A surface that mixes exposed hydrophobic side chains with carboxylates and backbone polar groups poses a double problem for a binder, which must cover the greasy parts while replacing the hydrogen bonds that the polar parts made with water. The site considered here, on plant eukaryotic translation initiation factor 5A-1, presented such a mixture across several strands and their connecting loops.

The target had this sequence: MSDEEHHFESSDAGASKTYPQQAGTIRKNGYIVIKNRPCKVVEVSTSKTGKHGHAKCHFVAIDIFTSKKLEDIVPSSHNCDVPHVNRTDYQLIDISEDGYVSLLTDNGSTKDDLKLPNDDTLLQQIKSGFDDGKDLVVSVMSAMGEEQINALKDIGPK

The starting design was a helical minibinder of 82 residues: NAGLQLYYLLKRVRRYARAVVGNVDFHRIFRRALDALQERFAEAMEEAEGEEELEEEIIEEILEEMEEAVDELIEEEEEAQQ

Backbone model:
């Protein structure tokens, strides 16, 4: 491990991006890595090929950041990579003119490297609530070195 | 708790900056003020030596300092645009 020449992005420091899980145990609404992308499984089907009982799992999944559909077929006894998916809530403190947001973290620092989400409904809810002076909390989903605002909570001044 | 204190200080500073900014870029002013506030708040928390939040008197002192800092930042920006 220590002598490998893979470079290590600072956002991934000290933690594995994925963990192994047997394909046959991955269920709908679980997560799976397909083509190096973190995906949420929307359909699982299993079939046997040949009389020797070599079951294969067919996964249909949606990339959790790009929303593209991805598919994979994996022997049910093989390990798949499953991404660690984290959700962190931040208080929204500013929206800049270029669409970037300033978020307040738990330790008192500012996170300002994220844009408003591409989902037009969520984007308008955030902008409208902020312009109205509401105390907003956004949920940030992170996996495999990527992050995106994916939900809004209207907690109020408290 | 300190997190909520900082959040509401940021809101108060933003509200002040929005009210007093004239022909200069509000975003540029607020970003600079935000950095200064976070440094000042961290200093105050260290001086509080492990308290979970700052006293109200200190919060008001920080706000007054930040309002003055915002005024100075705006003046600097206005002179730079001449």
């Amino acid at each position: 491990m220590s002598d490998e020449e893979h470079h290590f992005e600072s956002s991934d420091a000290g933690a594995s991006k994925t963990y192994p899980q047997q394909a046959g145990t991955i269920r709908k609404n679980g997560y799976i890595v397909i083509k190096n992308r973190p995906c949420k499984v929307v359909e699982v089907s299993t079939s046997k090929t040949g009389k020797h009982g070599h079951a294969k799992c067919h996964f249909v999944a949606i990339d959790i950041f790009t929303s593209k559909k991805l598919e994979d077929i994996v022997p049910s006894s093989h390990n798949c990579d499953v991404p660690h998916v984290n959700r962190t809530d931040y208080q929204l403190i500013d929206i800049s003119e270029d669409g970037y947001v300033s978020l307040l973290t738990d330790n008192g620092s500012t996170k300002d490297d994220l844009k408003l989400p591409n989902d037009d409904t969520l984007l308008q809810q955030i902008k409208s609530g902020f312009d109205d002076g509401k105390d907003l909390v956004v949920s940030v989903m992170s996996a495999m070195g990527e992050e995106q605002i994916n939900a809004l909570k209207d907690i109020g001044p408290k | 708790n300190a997190g909520l204190q900082l959040y509401y200080l940021l809101k108060r500073v933003r509200r002040y900056a929005r009210a007093v900014v004239g022909n200069v870029d509000f975003h540029r002013i607020f970003r600079r003020a935000l950095d200064a506030l976070q440094e000042r708040f961290a200093e105050a928390m260290e001086e509080a030596e492990g308290e979970e939040e700052l006293e109200e008197e200190i919060i008001e002192e920080i706000l007054e300092e930040m309002e003055e800092a915002v005024d100075e930042l705006i003046e600097e920006e206005e002179e730079a645009q001449q």

Every structure and outcome described here was a computed view of the interface, and none was measured in a laboratory.

In the starting model, the binder's first helix laid L6, Y7 and L10 over a hydrophobic patch formed by target I93 and L104. Alongside, binder Y7, Y8 and K11 engaged target D135, and R14 paired with target D94. The second helix contributed H27, F30, R31, L34 and Q38. Each round introduced one or more binder mutations into the best design so far, the current lead.

Round 1 evaluated L73I, and the resulting binder was predicted to be about as tight as the starting design, which remained the current lead. Position 73 lay in the third helix, where neither isomer made steady contact with the target. Binder R14 gained some packing against target D94, without evident benefit.

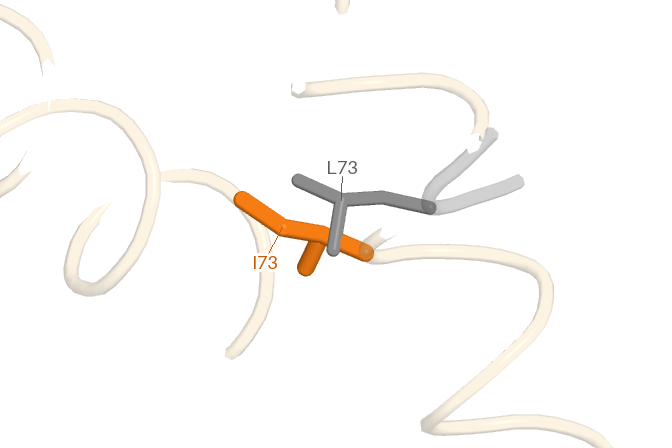
The L73I site, with no target residue near enough to draw; close-ups show the old side chain in gray, the new one in orange and target residues in blue. The close-ups each come from a single predicted structure, whose polar contacts are dashed; the text follows the consensus of the predictions, so the two can differ.

In round 2, the predicted affinity of the G3N+R31Q variant rose above that of the starting design, and it became the current lead. G3, in the first helix, had only grazed target L104, whereas asparagine hydrogen-bonded to the backbone of target T105 and G108 and rested against D106. R31 gave up a hydrogen bond to target S102 and a salt bridge to D112, leaving glutamine in marginal contact with both. The new backbone bonds offered a plausible explanation, although the two mutations were not separated.

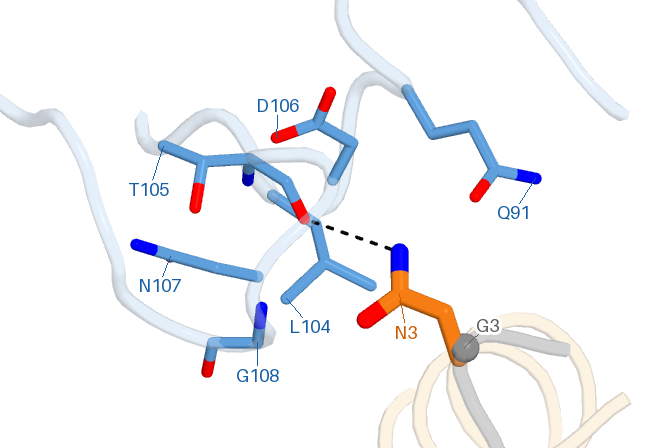
G3N beside target L104, T105, D106 and G108.

Round 3 assessed N3R+L4R, which was predicted to bind far less strongly than the current lead. N3 had held the target backbone and L4 had brushed target Q91, but the variant could not be placed with confidence. Loss of the amide, added bulk or neighbouring positive charges could each have contributed.

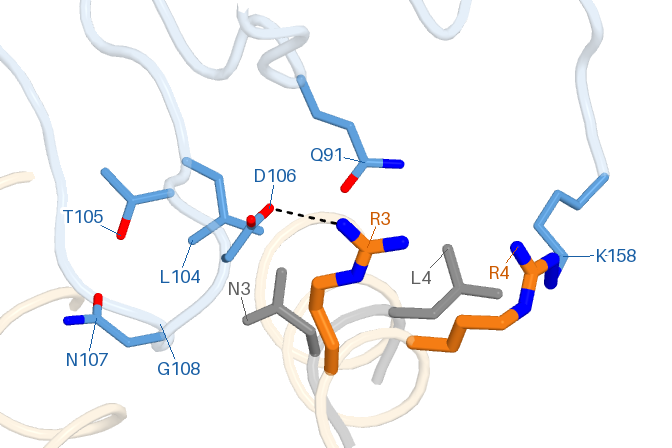
N3R+L4R near target Q91, L104 to G108 and K158.

With L6R, in round 4, the binder was expected to hold the target much more loosely. The leucine had lain against target G108, and no reliable binding mode emerged with arginine. Glycine allows a close approach to the backbone, which probably left little accommodation for a long, charged side chain.

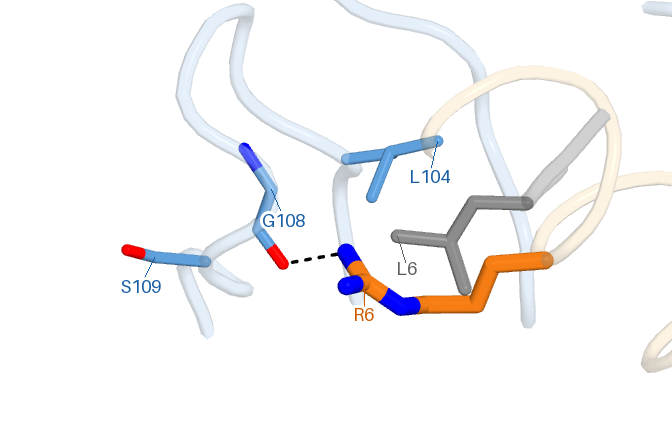
L6R beside target L104, G108 and S109.

Once Y8M+Q38G was made in round 5, the modelled interaction was severely undermined. Y8 had packed against and hydrogen-bonded to target D135, while Q38 had bonded to target T110 and the G108 backbone. Neither replacement could reproduce those side-chain bonds, and glycine also tends to destabilize helices. The variant's placement was uncertain, and the loss could not be assigned to either mutation.

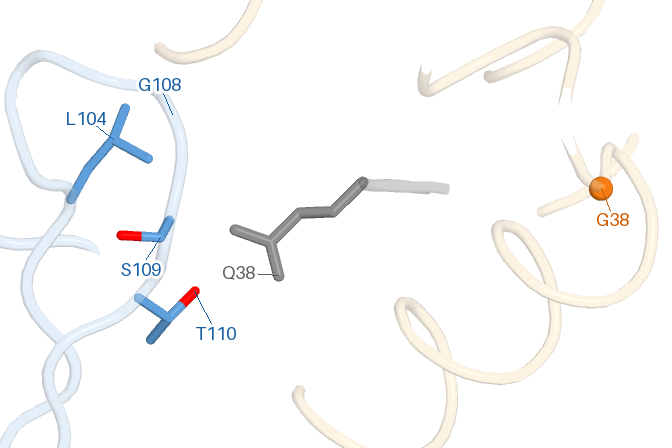
Q38G near target G108, S109 and T110, with the variant superimposed on the earlier design's pose.

Round 6, with F30Y, gave a much weaker predicted binder than the current lead. The phenylalanine had rested on target D94, and the tyrosine variant found no convincing pose. Since the two differ only by a hydroxyl, the ring tip may have lacked room or a suitable partner for a polar group.

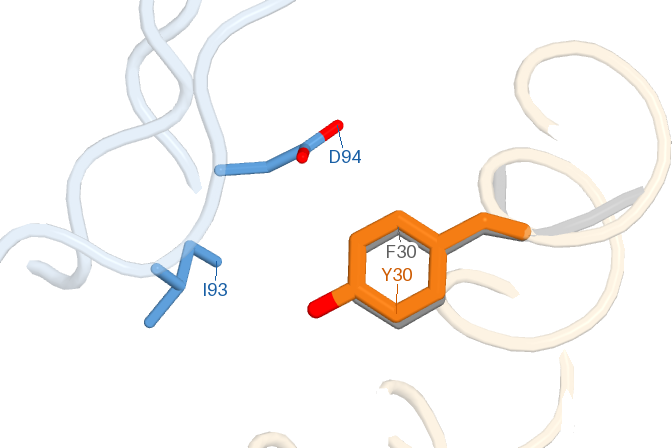
F30Y near target I93 and D94, with the variant overlaid on the earlier design's pose.

The mutation evaluated in round 7 was N3H, and the computed result was a looser binder. Histidine hydrogen-bonded to target Q91 and packed against L104 and D106, but lost asparagine's bonds to the T105 and G108 backbone. This single substitution suggested that the small amide's match to the backbone was worth more than the ring's alternative contacts.

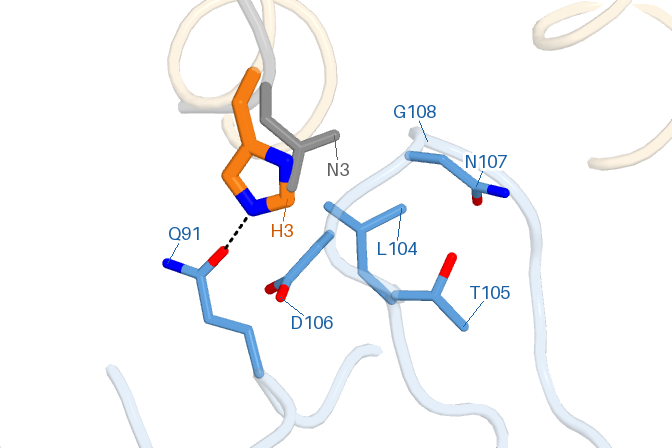
N3H among target Q91, L104, T105, D106 and G108.

In round 8, the predicted affinity of N3Q+L6F sank far below that of the current lead. Both original residues had contacted target G108, and the variant had no dependable placement. Glutamine carried its amide one methylene farther out and phenylalanine added a broad ring, so either might have crowded this stretch of the target.

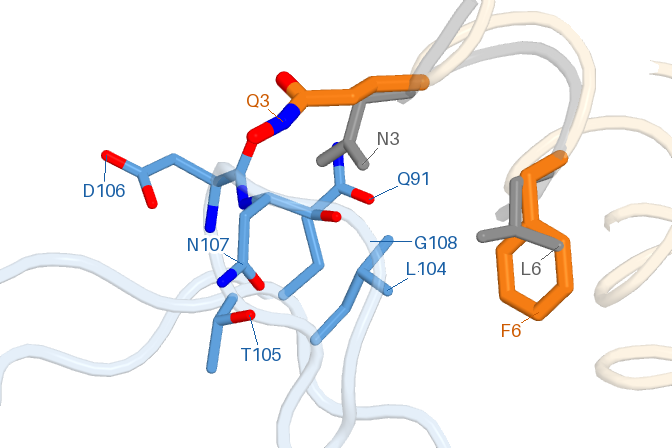
N3Q+L6F facing target Q91 and L104 to G108.

When F41M was assessed in round 9, the variant was modelled as binding less strongly. Neither residue at this second-helix position touched the target steadily, so the contacts did not explain the result. The ring may have supported the binder's own fold.

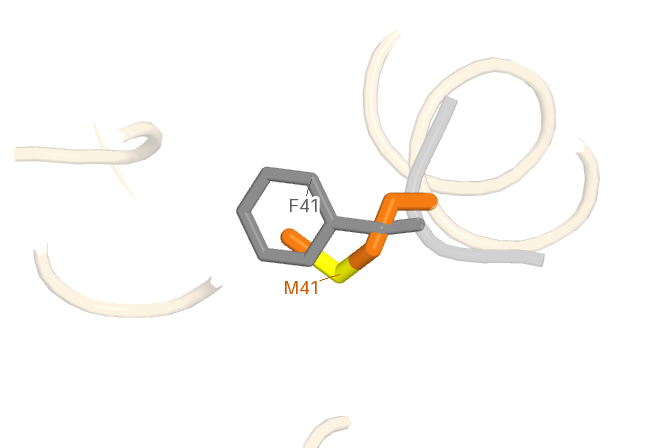
The F41M site, with no target residue within drawing range.

With F26V in place in round 10, the binder was predicted to bind more tightly, and it became the current lead. F26, early in the second helix, had only skimmed target D94, and valine made no steady contact. Binder Q31, however, gained a hydrogen bond to D94. The smaller side chain may have let the helix settle differently against the target strand.

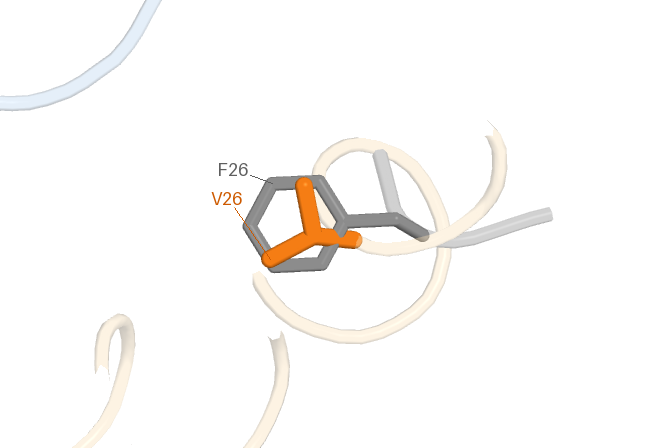
F26V, with the old binder superimposed on the new pose and no target residue close enough to show.

Once K11R+Q38T was introduced in round 11, the predicted interaction was weakened. Arginine kept the salt bridge to target D135, moved a backbone hydrogen bond from target G133 to K134 and added packing on F130. Threonine scarcely reached target G108 and T110, to which glutamine had hydrogen-bonded. That shorter reach was a plausible cause, though neither mutation was tested alone.

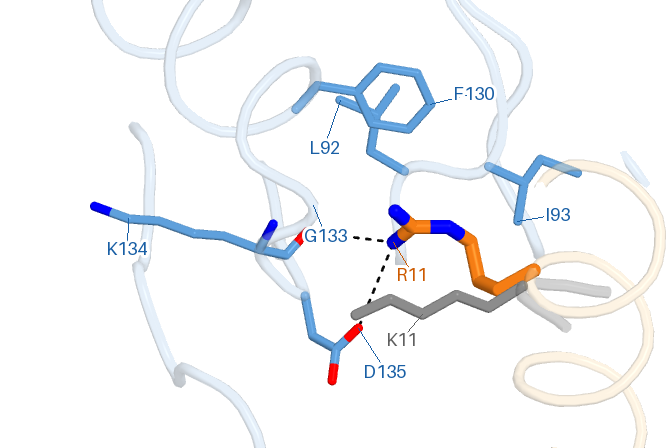
K11R beside target F130, G133, K134 and D135.

Round 12, with D25S, yielded a binder of comparable predicted strength, and the mutation was not retained. D25, at the start of the second helix, had no steady target contact in the current lead, and serine only grazed target E97. The two carboxylates had been close in the starting model, but removing the binder's charge brought no apparent gain.

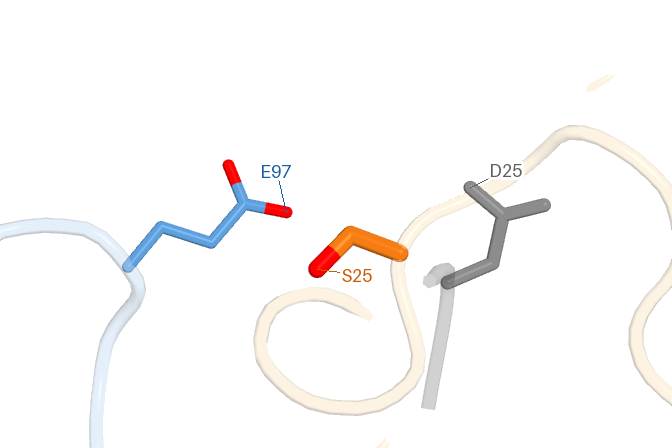
D25S near target E97.

Round 13 evaluated R14Y, which produced a far looser binder in the prediction. Arginine had packed against target D94 and F130 while forming a salt bridge with D94. The variant could not be positioned reliably, perhaps because tyrosine offered a packing surface with neither the charge nor the flexibility of arginine.

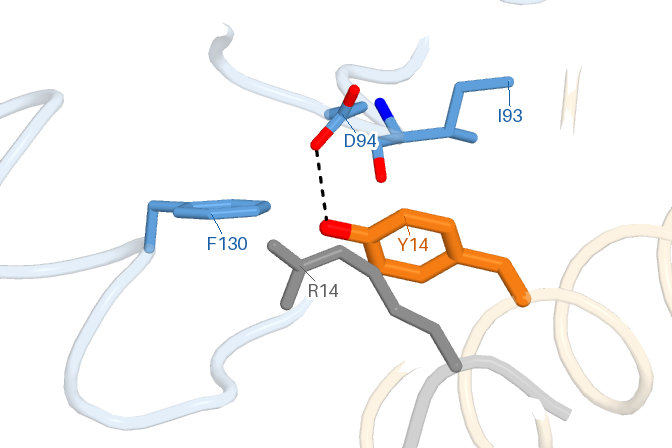
R14Y beside target I93, D94 and F130.

In round 14, the computed affinity of L10W fell far below that of the current lead. Leucine had covered target I93 and L104, and no well-defined complex was obtained with tryptophan. The indole was probably too large for the space, however well its hydrophobicity suited the patch.

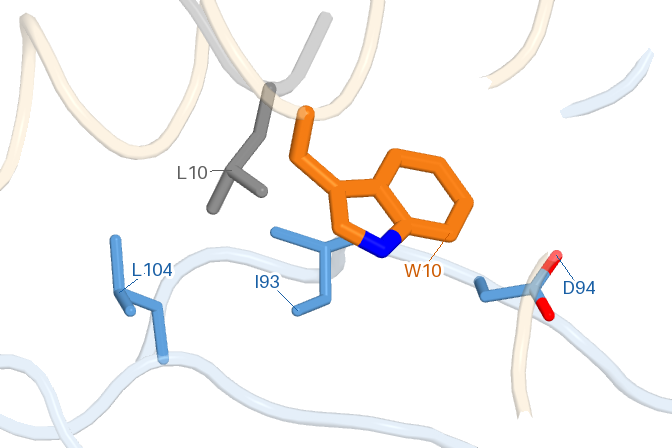
L10W facing target I93, D94 and L104.

Assessed in round 15, L6I was expected to bind much less strongly. In the current lead, L6 lay against target L104 and G108, whereas the variant lacked a trustworthy pose. Isoleucine has the same volume but branches nearer the backbone, so this result, with the earlier substitutions here, suggested a requirement for leucine's particular shape.

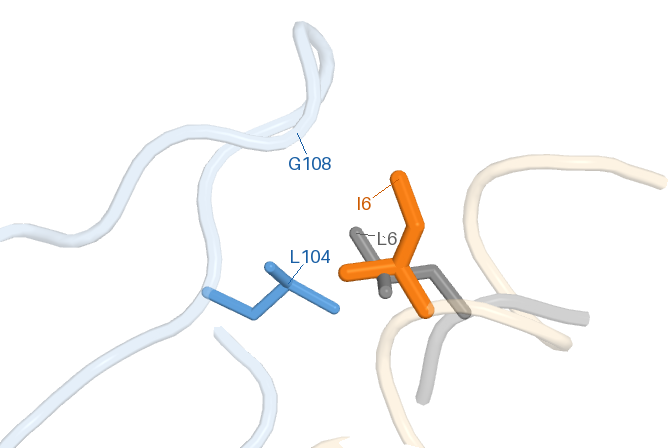
L6I beside target L104 and G108.

With N23P, in round 16, the binder was modelled as holding the target more tightly, and it became the current lead. Neither residue, in the loop before the second helix, made steady target contact, so the interface offered no explanation. Proline's restricted backbone may have helped to organize the loop.

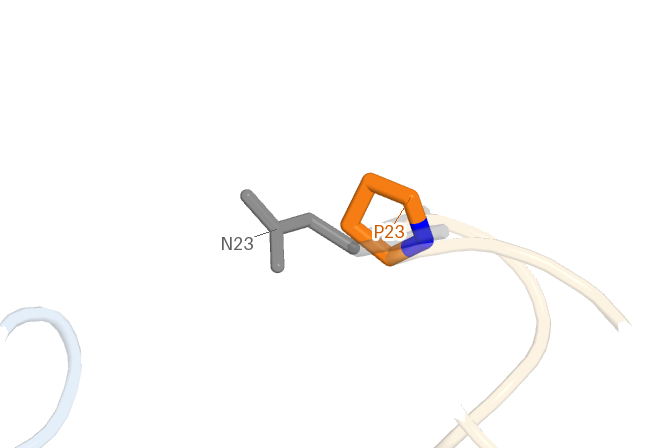
The N23P site, with no target residue near enough to appear.

Once D25S was made again in round 17, now alongside P23, the predicted interaction was greatly weakened. Neither aspartate nor serine contacted the target steadily, leaving the loss unexplained by contacts. Only N23P distinguished this background from that of round 12, which suggested that the proline-containing loop depended more on the nearby aspartate.

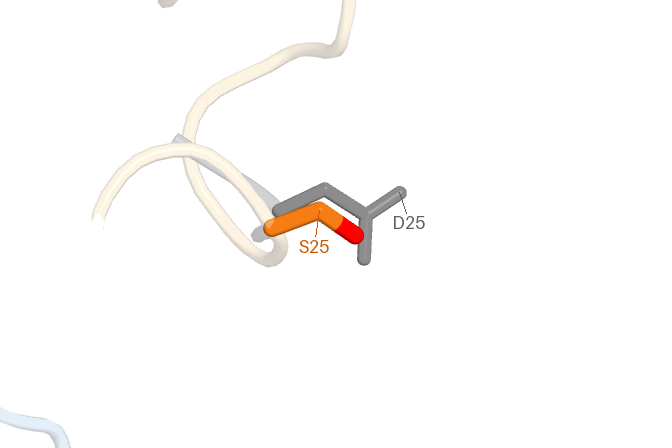
The D25S site, with no target residue close enough to draw.

The best design overall was that of round 16, which carried G3N+N23P+F26V+R31Q. It had a confidently modelled interface and was predicted to bind far better than the starting design.

Its sequence was: NANLQLYYLLKRVRRYARAVVGPVDVHRIFQRALDALQERFAEAMEEAEGEEELEEEIIEEILEEMEEAVDELIEEEEEAQQ

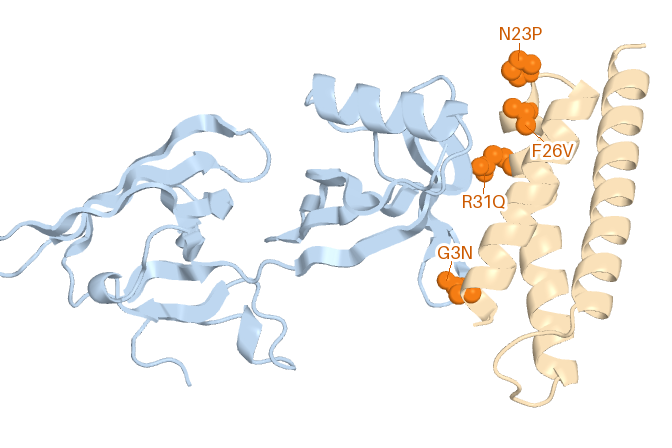
The final complex, with the target in pale blue, the binder in pale orange and the side chains changed from the start as orange spheres.

Taken together, the predictions favoured a closely fitted hydrophobic centre, with binder L6 against target G108 and binder Y7 and L10 over target I93 and L104. Around it, they favoured amides of suitable reach: N3 for the backbone of target T105 and G108, and Q38 for target G108 and T110. The target's carboxylates were met by positive charges and hydrogen-bond donors, D135 by binder Y7, Y8 and K11, and D94 by binder R14, H27 and Q31, with F30 packed alongside. The cases for Y8, K11, Q31 and Q38 rested on contacts and paired mutations, and those for Y7 and H27 on contacts alone.

Away from direct contact, the predictions preferred valine at binder position 26, phenylalanine at 41 and proline at 23, provided that D25 accompanied it. They disfavoured larger residues at positions 3 and 10, altered shape or charge at 6, loss of the arginine at 14 and an added hydroxyl at 30.